# Fitting a nanobody to an IclR-type helix-turn-helix protein

How does a binder cover a surface that is part oily and part charged? Nonpolar side chains gain from being buried, while charged ones pay for losing water unless they find a partner. A site of helices and loops on an HTH iclR-type domain-containing protein from a Clostridiales bacterium poses this problem to a nanobody. All structures and binding effects here are computed, not measured, and may be mistaken.

Target sequence: MGDPISLTASQIRYLLTMKDLDHEGIGVRGIKVASALGFSRPSVHTMLNTFREMGLIRKDDYGIARFTDLGLEIVTRYSCYYQSLIRVLAAYFPPDEHLQAAVYAFMAEIPENRLKALACGYQKAAQRPN

Starting nanobody: EVQLVESGGGLVQPGGSLRLSCAASGYSVSDYYMGWYRQAPGKGREFVAAISQVGRTFYADSVKGRFTISRDNSKNTVYLQMNSLRAEDTAVYYCAAIDVDSLLKKYWGQGTQVTVSS

Modelled complex:
């Protein structure tokens, strides 16, 4: 299943945010995405339409965006790359929005087959929720 | 759930020192990036200092050389040693646990007041 979809830093930021907001796969409304990112609703609407055209999401009659199977597969992989990169980089740089943006830019510039060298499962052992 | 309780705030004269403490429960402080933020009246909350899971420290330029963040894993506590205090350091100081894996989601304490006044 190696779909060669190329993502921009902005698209990665949107998709990861949507994944974070999407509880149990019930979907996410554009207004929630806009609030989380601090973007205008027209800008979010435009990006969601782009994701729909790319086959990454579908929207129902009530405006709820859900990942397609393809979209979920891609965003899950990119979430793992993000977690691997941010943990390494945060050892050297303050964990703020600038570092986060740099991680998105890094993931956008490096071809995904090279990003796959990041070992996502390696870093989960340190977290223990109450 | 993560719970953070700050203490050690108070009134101090310019040039004085205070040590803030942040006791964590629900999680080990070594599992999170821990930080201190502050909010002066009428202003937004600003970054002060952070300590990473591996013990590396970061500081805002305005406090570098005067403040020191540290961690004591045996007490599950993070500290902020504040020296050479100035009037502009007056603020409510908040401890935060930062989940870098979850897009920098922050868990906040209730805050402790620091007032630097003659």
């Amino acid at each position: 299943m190696g779909d060669p979809i190329s993502l921009t830093a902005s698209q990665i930021r949107y998709l990861l945010t949507m994944k974070d907001l999407d509880h149990e796969g019930i979907g996410v409304r554009g207004i929630k995405v806009a609030s989380a990112l601090g973007f205008s609703r027209p800008s979010v609407h435009t990006m969601l339409n782009t994701f729909r055209e790319m086959g990454l999401i579908r929207k129902d009659d009530y405006g709820i965006a859900r990942f397609t199977d393809l979209g979920l597969e891609i965003v899950t992989r990119y979430s793992c790359y993000y977690q691997s990169l941010i943990r390494v980089l945060a050892a050297y740089f303050p964990p703020d929005e600038h570092l986060q943006a740099a991680v998105y830019a890094f993931m956008a510039e490096i071809p995904e087959n090279r990003l796959k060298a990041l070992a996502c499962g390696y870093q989960k052992a340190a977290q223990r929720p109450n | 759930e993560v719970q953070l309780v700050e203490s050690g705030g108070g009134l101090v004269q310019p040039g004085g020192s205070l040590r803030l403490s942040c006791a964590a429960s629900g999680y080990s402080v070594s599992d999170y990036y821990m930080g201190w933020y502050r909010q002066a009246p009428g202003k937004g909350r600003e970054f002060v200092a952070a300590i990473s899971q591996v013990g590396r420290t970061f500081y805002a330029d305005s406090v570098k050389g005067r403040f020191t963040i540290s961690r004591d894993n045996s007490k599950n506590t993070v500290y902020l040693q504040m020296n050479s205090l100035r009037a502009e350091d007056t603020a409510v100081y908040y401890c935060a646990a930062i989940d870098v894996d979850s897009l920098l989601k922050k868990y906040w304490g209730q805050g402790t007041q620091v007032t630097v006044s003659s």

Numbering runs sequentially along each chain, not by an antibody scheme. Each round alters the template, the best design so far. Substitutions are always in the nanobody, whose binding loops are CDR1, CDR2 and CDR3.

## CDR3 and CDR2 along the helices and the proline loop

Round 1. True or false: the Asp99→Gln + Asp101→Ile variant binds less tightly than the template.

Prediction: false; binding is roughly equal, and the template stays. In CDR3, position 99 has no steady contact either way. Ile101 still touches target Gln83 but gives up the aspartate's salt bridge to target Arg87. New packing of the binder's Tyr33 on target Pro94, and its Val100 on target Ala90, may compensate.

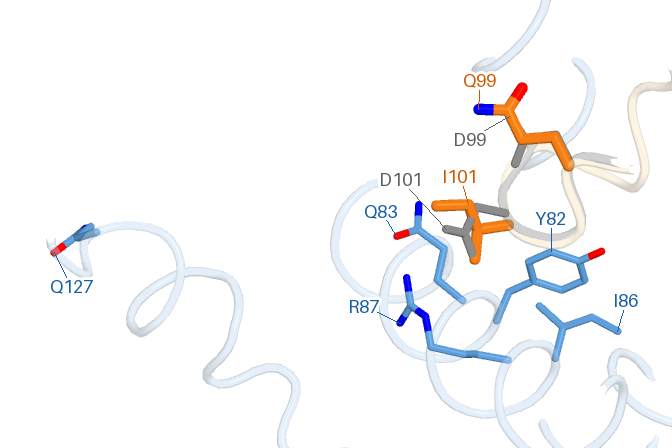
Asp99→Gln + Asp101→Ile near target Gln83 and Arg87, with old side chains gray, new ones orange and target residues blue. Throughout, dashed lines are the polar contacts of just the one model drawn; the discussion ignores those that don't recur across predictions.

Round 2. How does Phe58→Trp + Leu104→Asn compare with the template in affinity?

Prediction: it outperforms the template and replaces it. In CDR2, Trp58 covers target Tyr92, Phe93 and Pro94, as phenylalanine does. In CDR3, Leu104 merely rests against target Pro95, Asp96 and Gln100, whereas Asn104 hydrogen-bonds to Gln100 and the Pro95 backbone. An amide plausibly suits this polar edge, though neither substitution is tested alone.

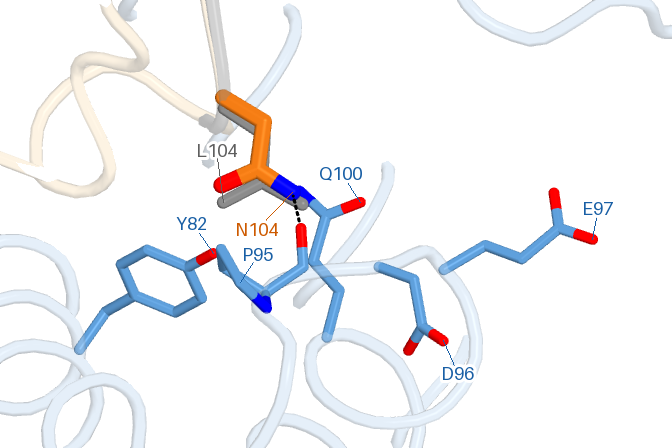
Leu104→Asn beside target Pro95, Asp96 and Gln100.

Round 3. Would you expect Trp58→Gln + Ser102→Asn to destabilise the complex?

Prediction: yes, severely, and the pair is dropped. No reliable binding arrangement emerges, so new contacts cannot be read. Ser102 in CDR3 only grazes target Asp20, making the loss of Trp58's broad ring against the target loop the likelier cause, without clearing Asn102.

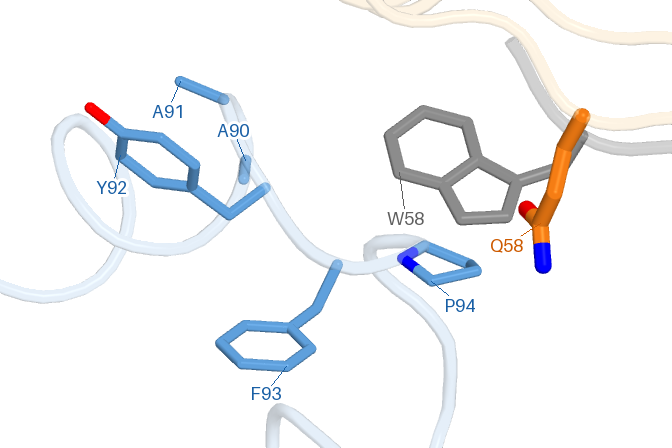
Trp58→Gln with target Tyr92, Phe93 and Pro94.

Round 4. Verdict on Gln53→Met + Ser102→Arg?

Prediction: beneficial, and both enter the template. Arg102 is long and positively charged, and it forms a salt bridge with target Asp20, which serine scarcely reaches. In CDR2, position 53 moves from target Ala91 to Ala90, a small nonpolar surface that should suit methionine. Either change could supply the gain.

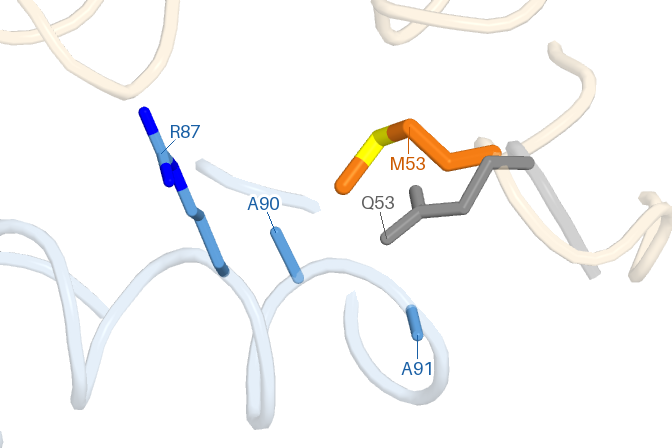
Gln53→Met near target Ala90 and Ala91.

Round 5. True or false: the Asp101→Glu + Asn104→Asp variant binds less tightly than the template.

Prediction: true, so the template stands. Glu101 keeps the salt bridge to target Arg87, but Asp104 loses all of asparagine's steady contacts. A carboxylate cannot donate a hydrogen bond to a backbone carbonyl, and target Asp96 may repel it. The whole binder also shifts, and its Leu103 leaves target Leu16 and Thr17.

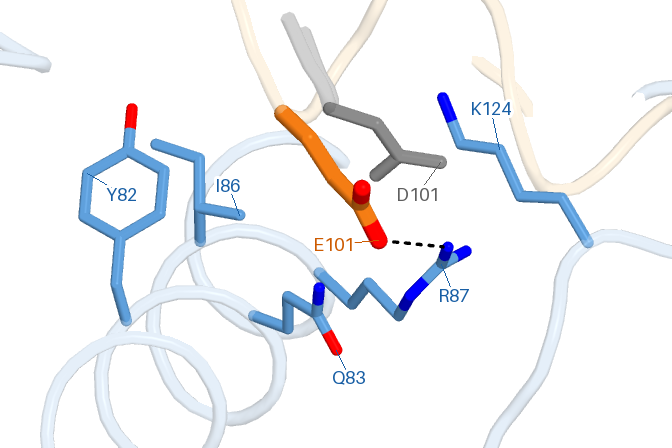
Asp101→Glu among target Tyr82, Gln83, Arg87 and Lys124.

Round 6. How does the affinity of Leu103→Phe + Asn104→Trp compare with the template's?

Prediction: it falls far short and is set aside, with no dependable placement on the target. In the template, Leu103 nestles against target Leu16, Thr17 and Tyr82, while Asn104 makes its hydrogen bonds. Two large rings may overcrowd this stretch, and tryptophan is unlikely to reproduce those bonds.

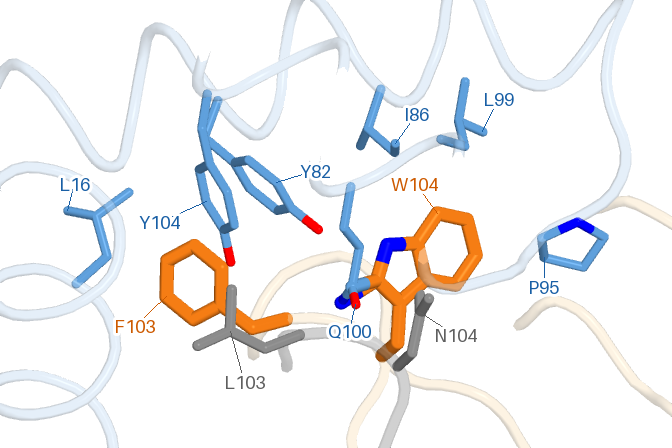
Leu103→Phe + Asn104→Trp with target Leu16, Tyr82, Pro95 and Gln100.

## CDR1, CDR3 and the surface around Arg87 and Lys124

Round 7. Would you expect Tyr32→Phe + Tyr33→Phe to destabilise the complex?

Prediction: no, the complex is likely stabilised, and this becomes the template. Each CDR1 ring loses a hydroxyl. Phe32 now leans on target Lys124, where tyrosine has no steady contact, and Phe33 keeps the packing on target Pro94 and Pro95. Less polar rings may settle more easily against prolines and lysine's hydrocarbon stem.

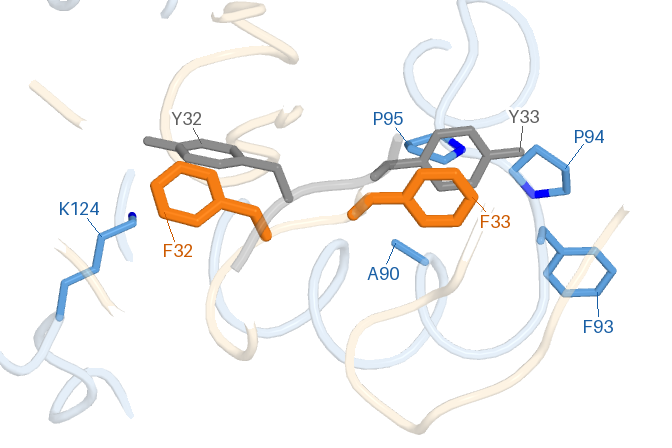
Tyr32→Phe + Tyr33→Phe with target Pro94, Pro95 and Lys124.

Round 8. Verdict on Phe33→Ile + Asp101→Tyr?

Prediction: detrimental, so neither is kept. Ile33 reaches target Pro95 but not Pro94. The template's Asp101 by now bridges both Arg87 and Lys124 of the target. Tyr101 trades those charge pairs for wider packing that includes target Ile86, Tyr122 and Arg128. Touching more residues apparently fails to repay the losses.

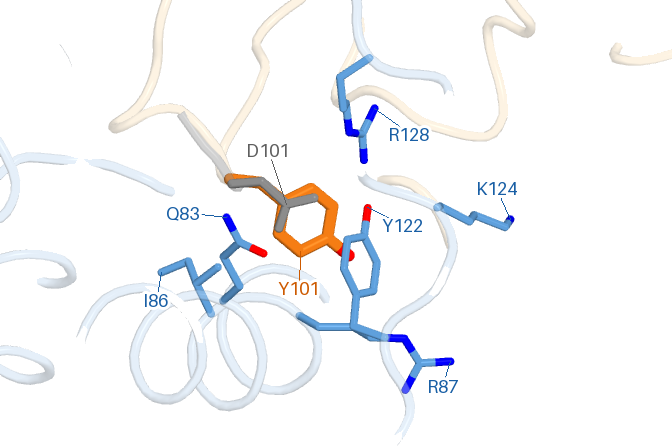
Asp101→Tyr among target Arg87, Tyr122, Lys124 and Arg128.

Round 9. True or false: the Asp99→Thr + Asp101→Glu variant binds less tightly than the template.

Prediction: true, by a wide margin, and the template stays. The variant finds no convincing fit. In this template both aspartates pair with target Lys124. Threonine removes one charge and glutamate extends the other by a carbon, which may disrupt a closely spaced network.

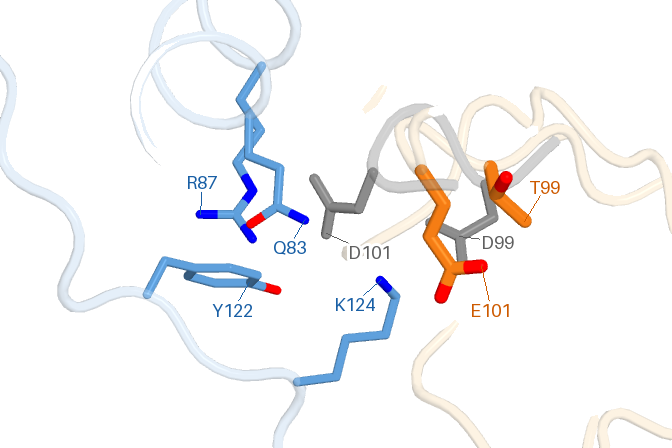
Asp99→Thr + Asp101→Glu laid onto the template's pose, near target Arg87 and Lys124.

Round 10. Where does Met53→Ile + Asp101→Leu stand against the template in affinity?

Prediction: it falls short and is not adopted. Ile53 gives up methionine's contact with target Ala90 and only brushes Arg87. Leu101 resembles aspartate in shape and retains the backbone hydrogen bond to target Gln83, but loses both salt bridges. Shape alone seems insufficient here, although Ile53 may share the cost.

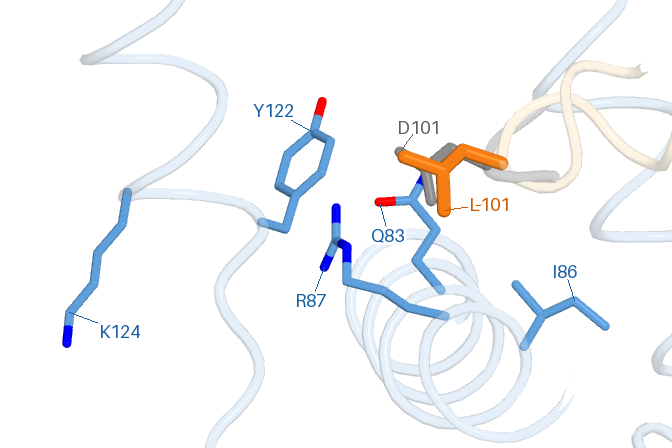
Asp101→Leu beside target Gln83, Arg87 and Lys124.

Round 11. Would you expect Asp101→Phe + Arg102→Asn to destabilise the complex?

Prediction: yes, greatly, and the template is unchanged. Phe101 lies against target Gln83, Ile86, Arg87 and Arg128 with no charge to offer, and Asn102 hardly reaches target Asp20. Stripping the salt bridges from both neighbours probably explains the size of the drop.

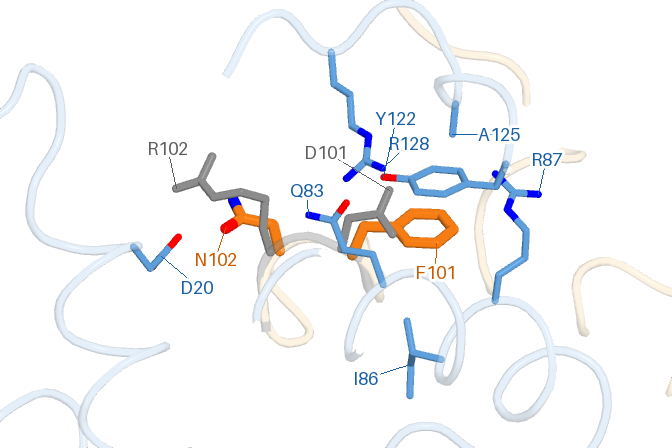
Asp101→Phe + Arg102→Asn with target Asp20, Gln83, Arg87 and Arg128.

Round 12. Verdict on Ile98→Leu + Asp101→Gln?

Prediction: detrimental, so the template holds. In CDR3, Leu98 meets target Pro95 more fully than isoleucine does. Gln101 hydrogen-bonds to the target's Gln83 backbone but forms no salt bridge. Although the binder's Asp31 now pairs with target Arg87, a neutral amide appears to be a poor stand-in for the carboxylate.

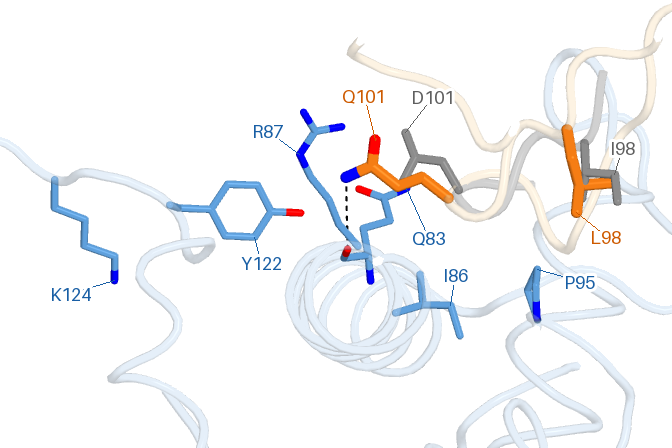
Ile98→Leu + Asp101→Gln near target Gln83, Arg87 and Pro95.

## The contacts from Ile86 to Pro95

Round 13. True or false: the Val100→Gly + Asn104→Trp variant binds less tightly than the template.

Prediction: true, much less tightly, and it is discarded. Its position on the target is unresolved. Glycine removes the side chain lying against target Ile86 and Pro95, and may loosen CDR3. Trp104 also features in round 6's steep decline, which makes it suspect without isolating it.

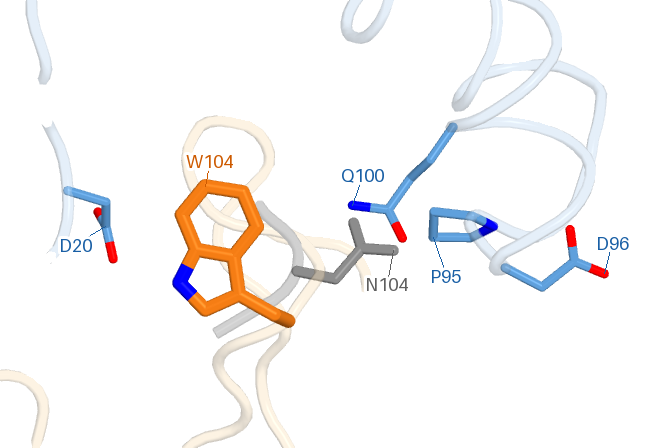
Asn104→Trp laid onto the template's pose, beside target Pro95, Asp96 and Gln100.

Round 14. How does Met53→Leu + Arg56→Ile compare with the template in affinity?

Prediction: it falls far below, yields no trustworthy complex, and is not kept. In CDR2, Arg56 donates a hydrogen bond to the backbone of target Tyr92, which isoleucine's side chain cannot do. Branched leucine may also fit target Ala90 less well than flexible methionine.

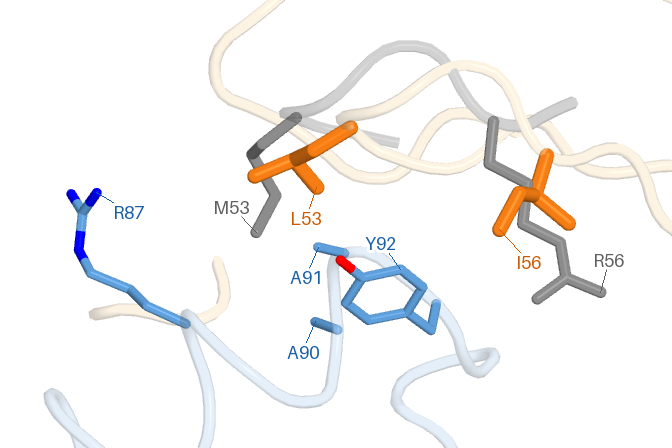
Met53→Leu + Arg56→Ile with target Ala90, Ala91 and Tyr92.

Round 15. Would you expect Arg56→Lys + Trp58→Phe to destabilise the complex?

Prediction: no, stability likely stays about the same, and the template remains. Lys56 rests on target Tyr92 without the hydrogen bond, and Phe58 holds Tyr92 and Pro94 but lets go of Phe93. This suggests that neither that bond nor tryptophan's size is essential, and that Asn104 may matter more to round 2's gain.

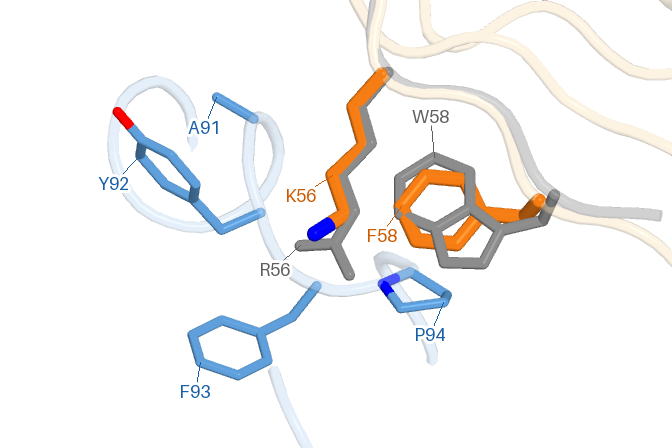
Arg56→Lys + Trp58→Phe against target Tyr92, Phe93 and Pro94.

## The whole interface

The best design comes from round 7 and carries Tyr32→Phe + Tyr33→Phe + Gln53→Met + Phe58→Trp + Ser102→Arg + Leu104→Asn. It is predicted to bind far better than the starting nanobody, with moderate confidence in the modelled interface.

Final nanobody: EVQLVESGGGLVQPGGSLRLSCAASGYSVSDFFMGWYRQAPGKGREFVAAISMVGRTWYADSVKGRFTISRDNSKNTVYLQMNSLRAEDTAVYYCAAIDVDRLNKKYWGQGTQVTVSS

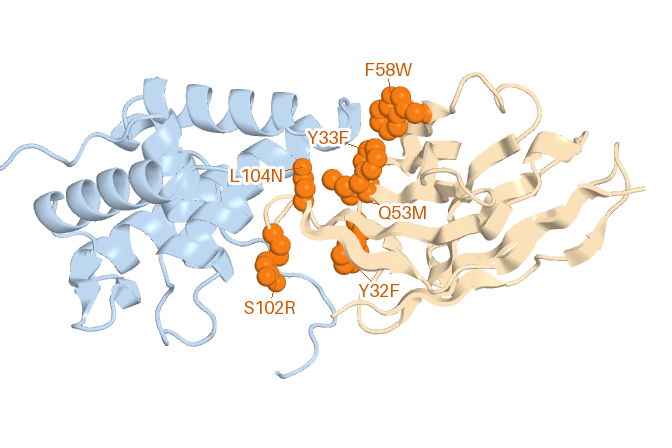
The whole final complex, with the target pale blue, the binder pale orange and side chains that differ from the start as orange spheres.

What does this target want? Since substitutions come in pairs, preferences at single positions are inferences. On the nonpolar surfaces, the predictions favor aromatic rings at binder positions 33 and 58 over the target's proline loop, and phenylalanine at 32 against Lys124. They also favor Met53 on target Ala90, Val100 on Ile86 and Pro95, and Leu103 on Leu16, Thr17 and Tyr82.

Around that packing, they favor matched polar groups: binder Arg102 for target Asp20, Asn104 for Gln100 and the Pro95 backbone, and a long basic side chain at 56 beside Tyr92. Binder Asp99 and Asp101 serve the target's Lys124 and Arg87. Replacing both is tolerated in the starting design, but every later variant lacking Asp101 fares worse.

The predictions argue against tryptophan or an acid at 104, added bulk at 103, glycine at 100, asparagine at 102, branched side chains at 53, nonaromatic residues at 33 or 58, and trading the established salt bridges for broader nonpolar contact.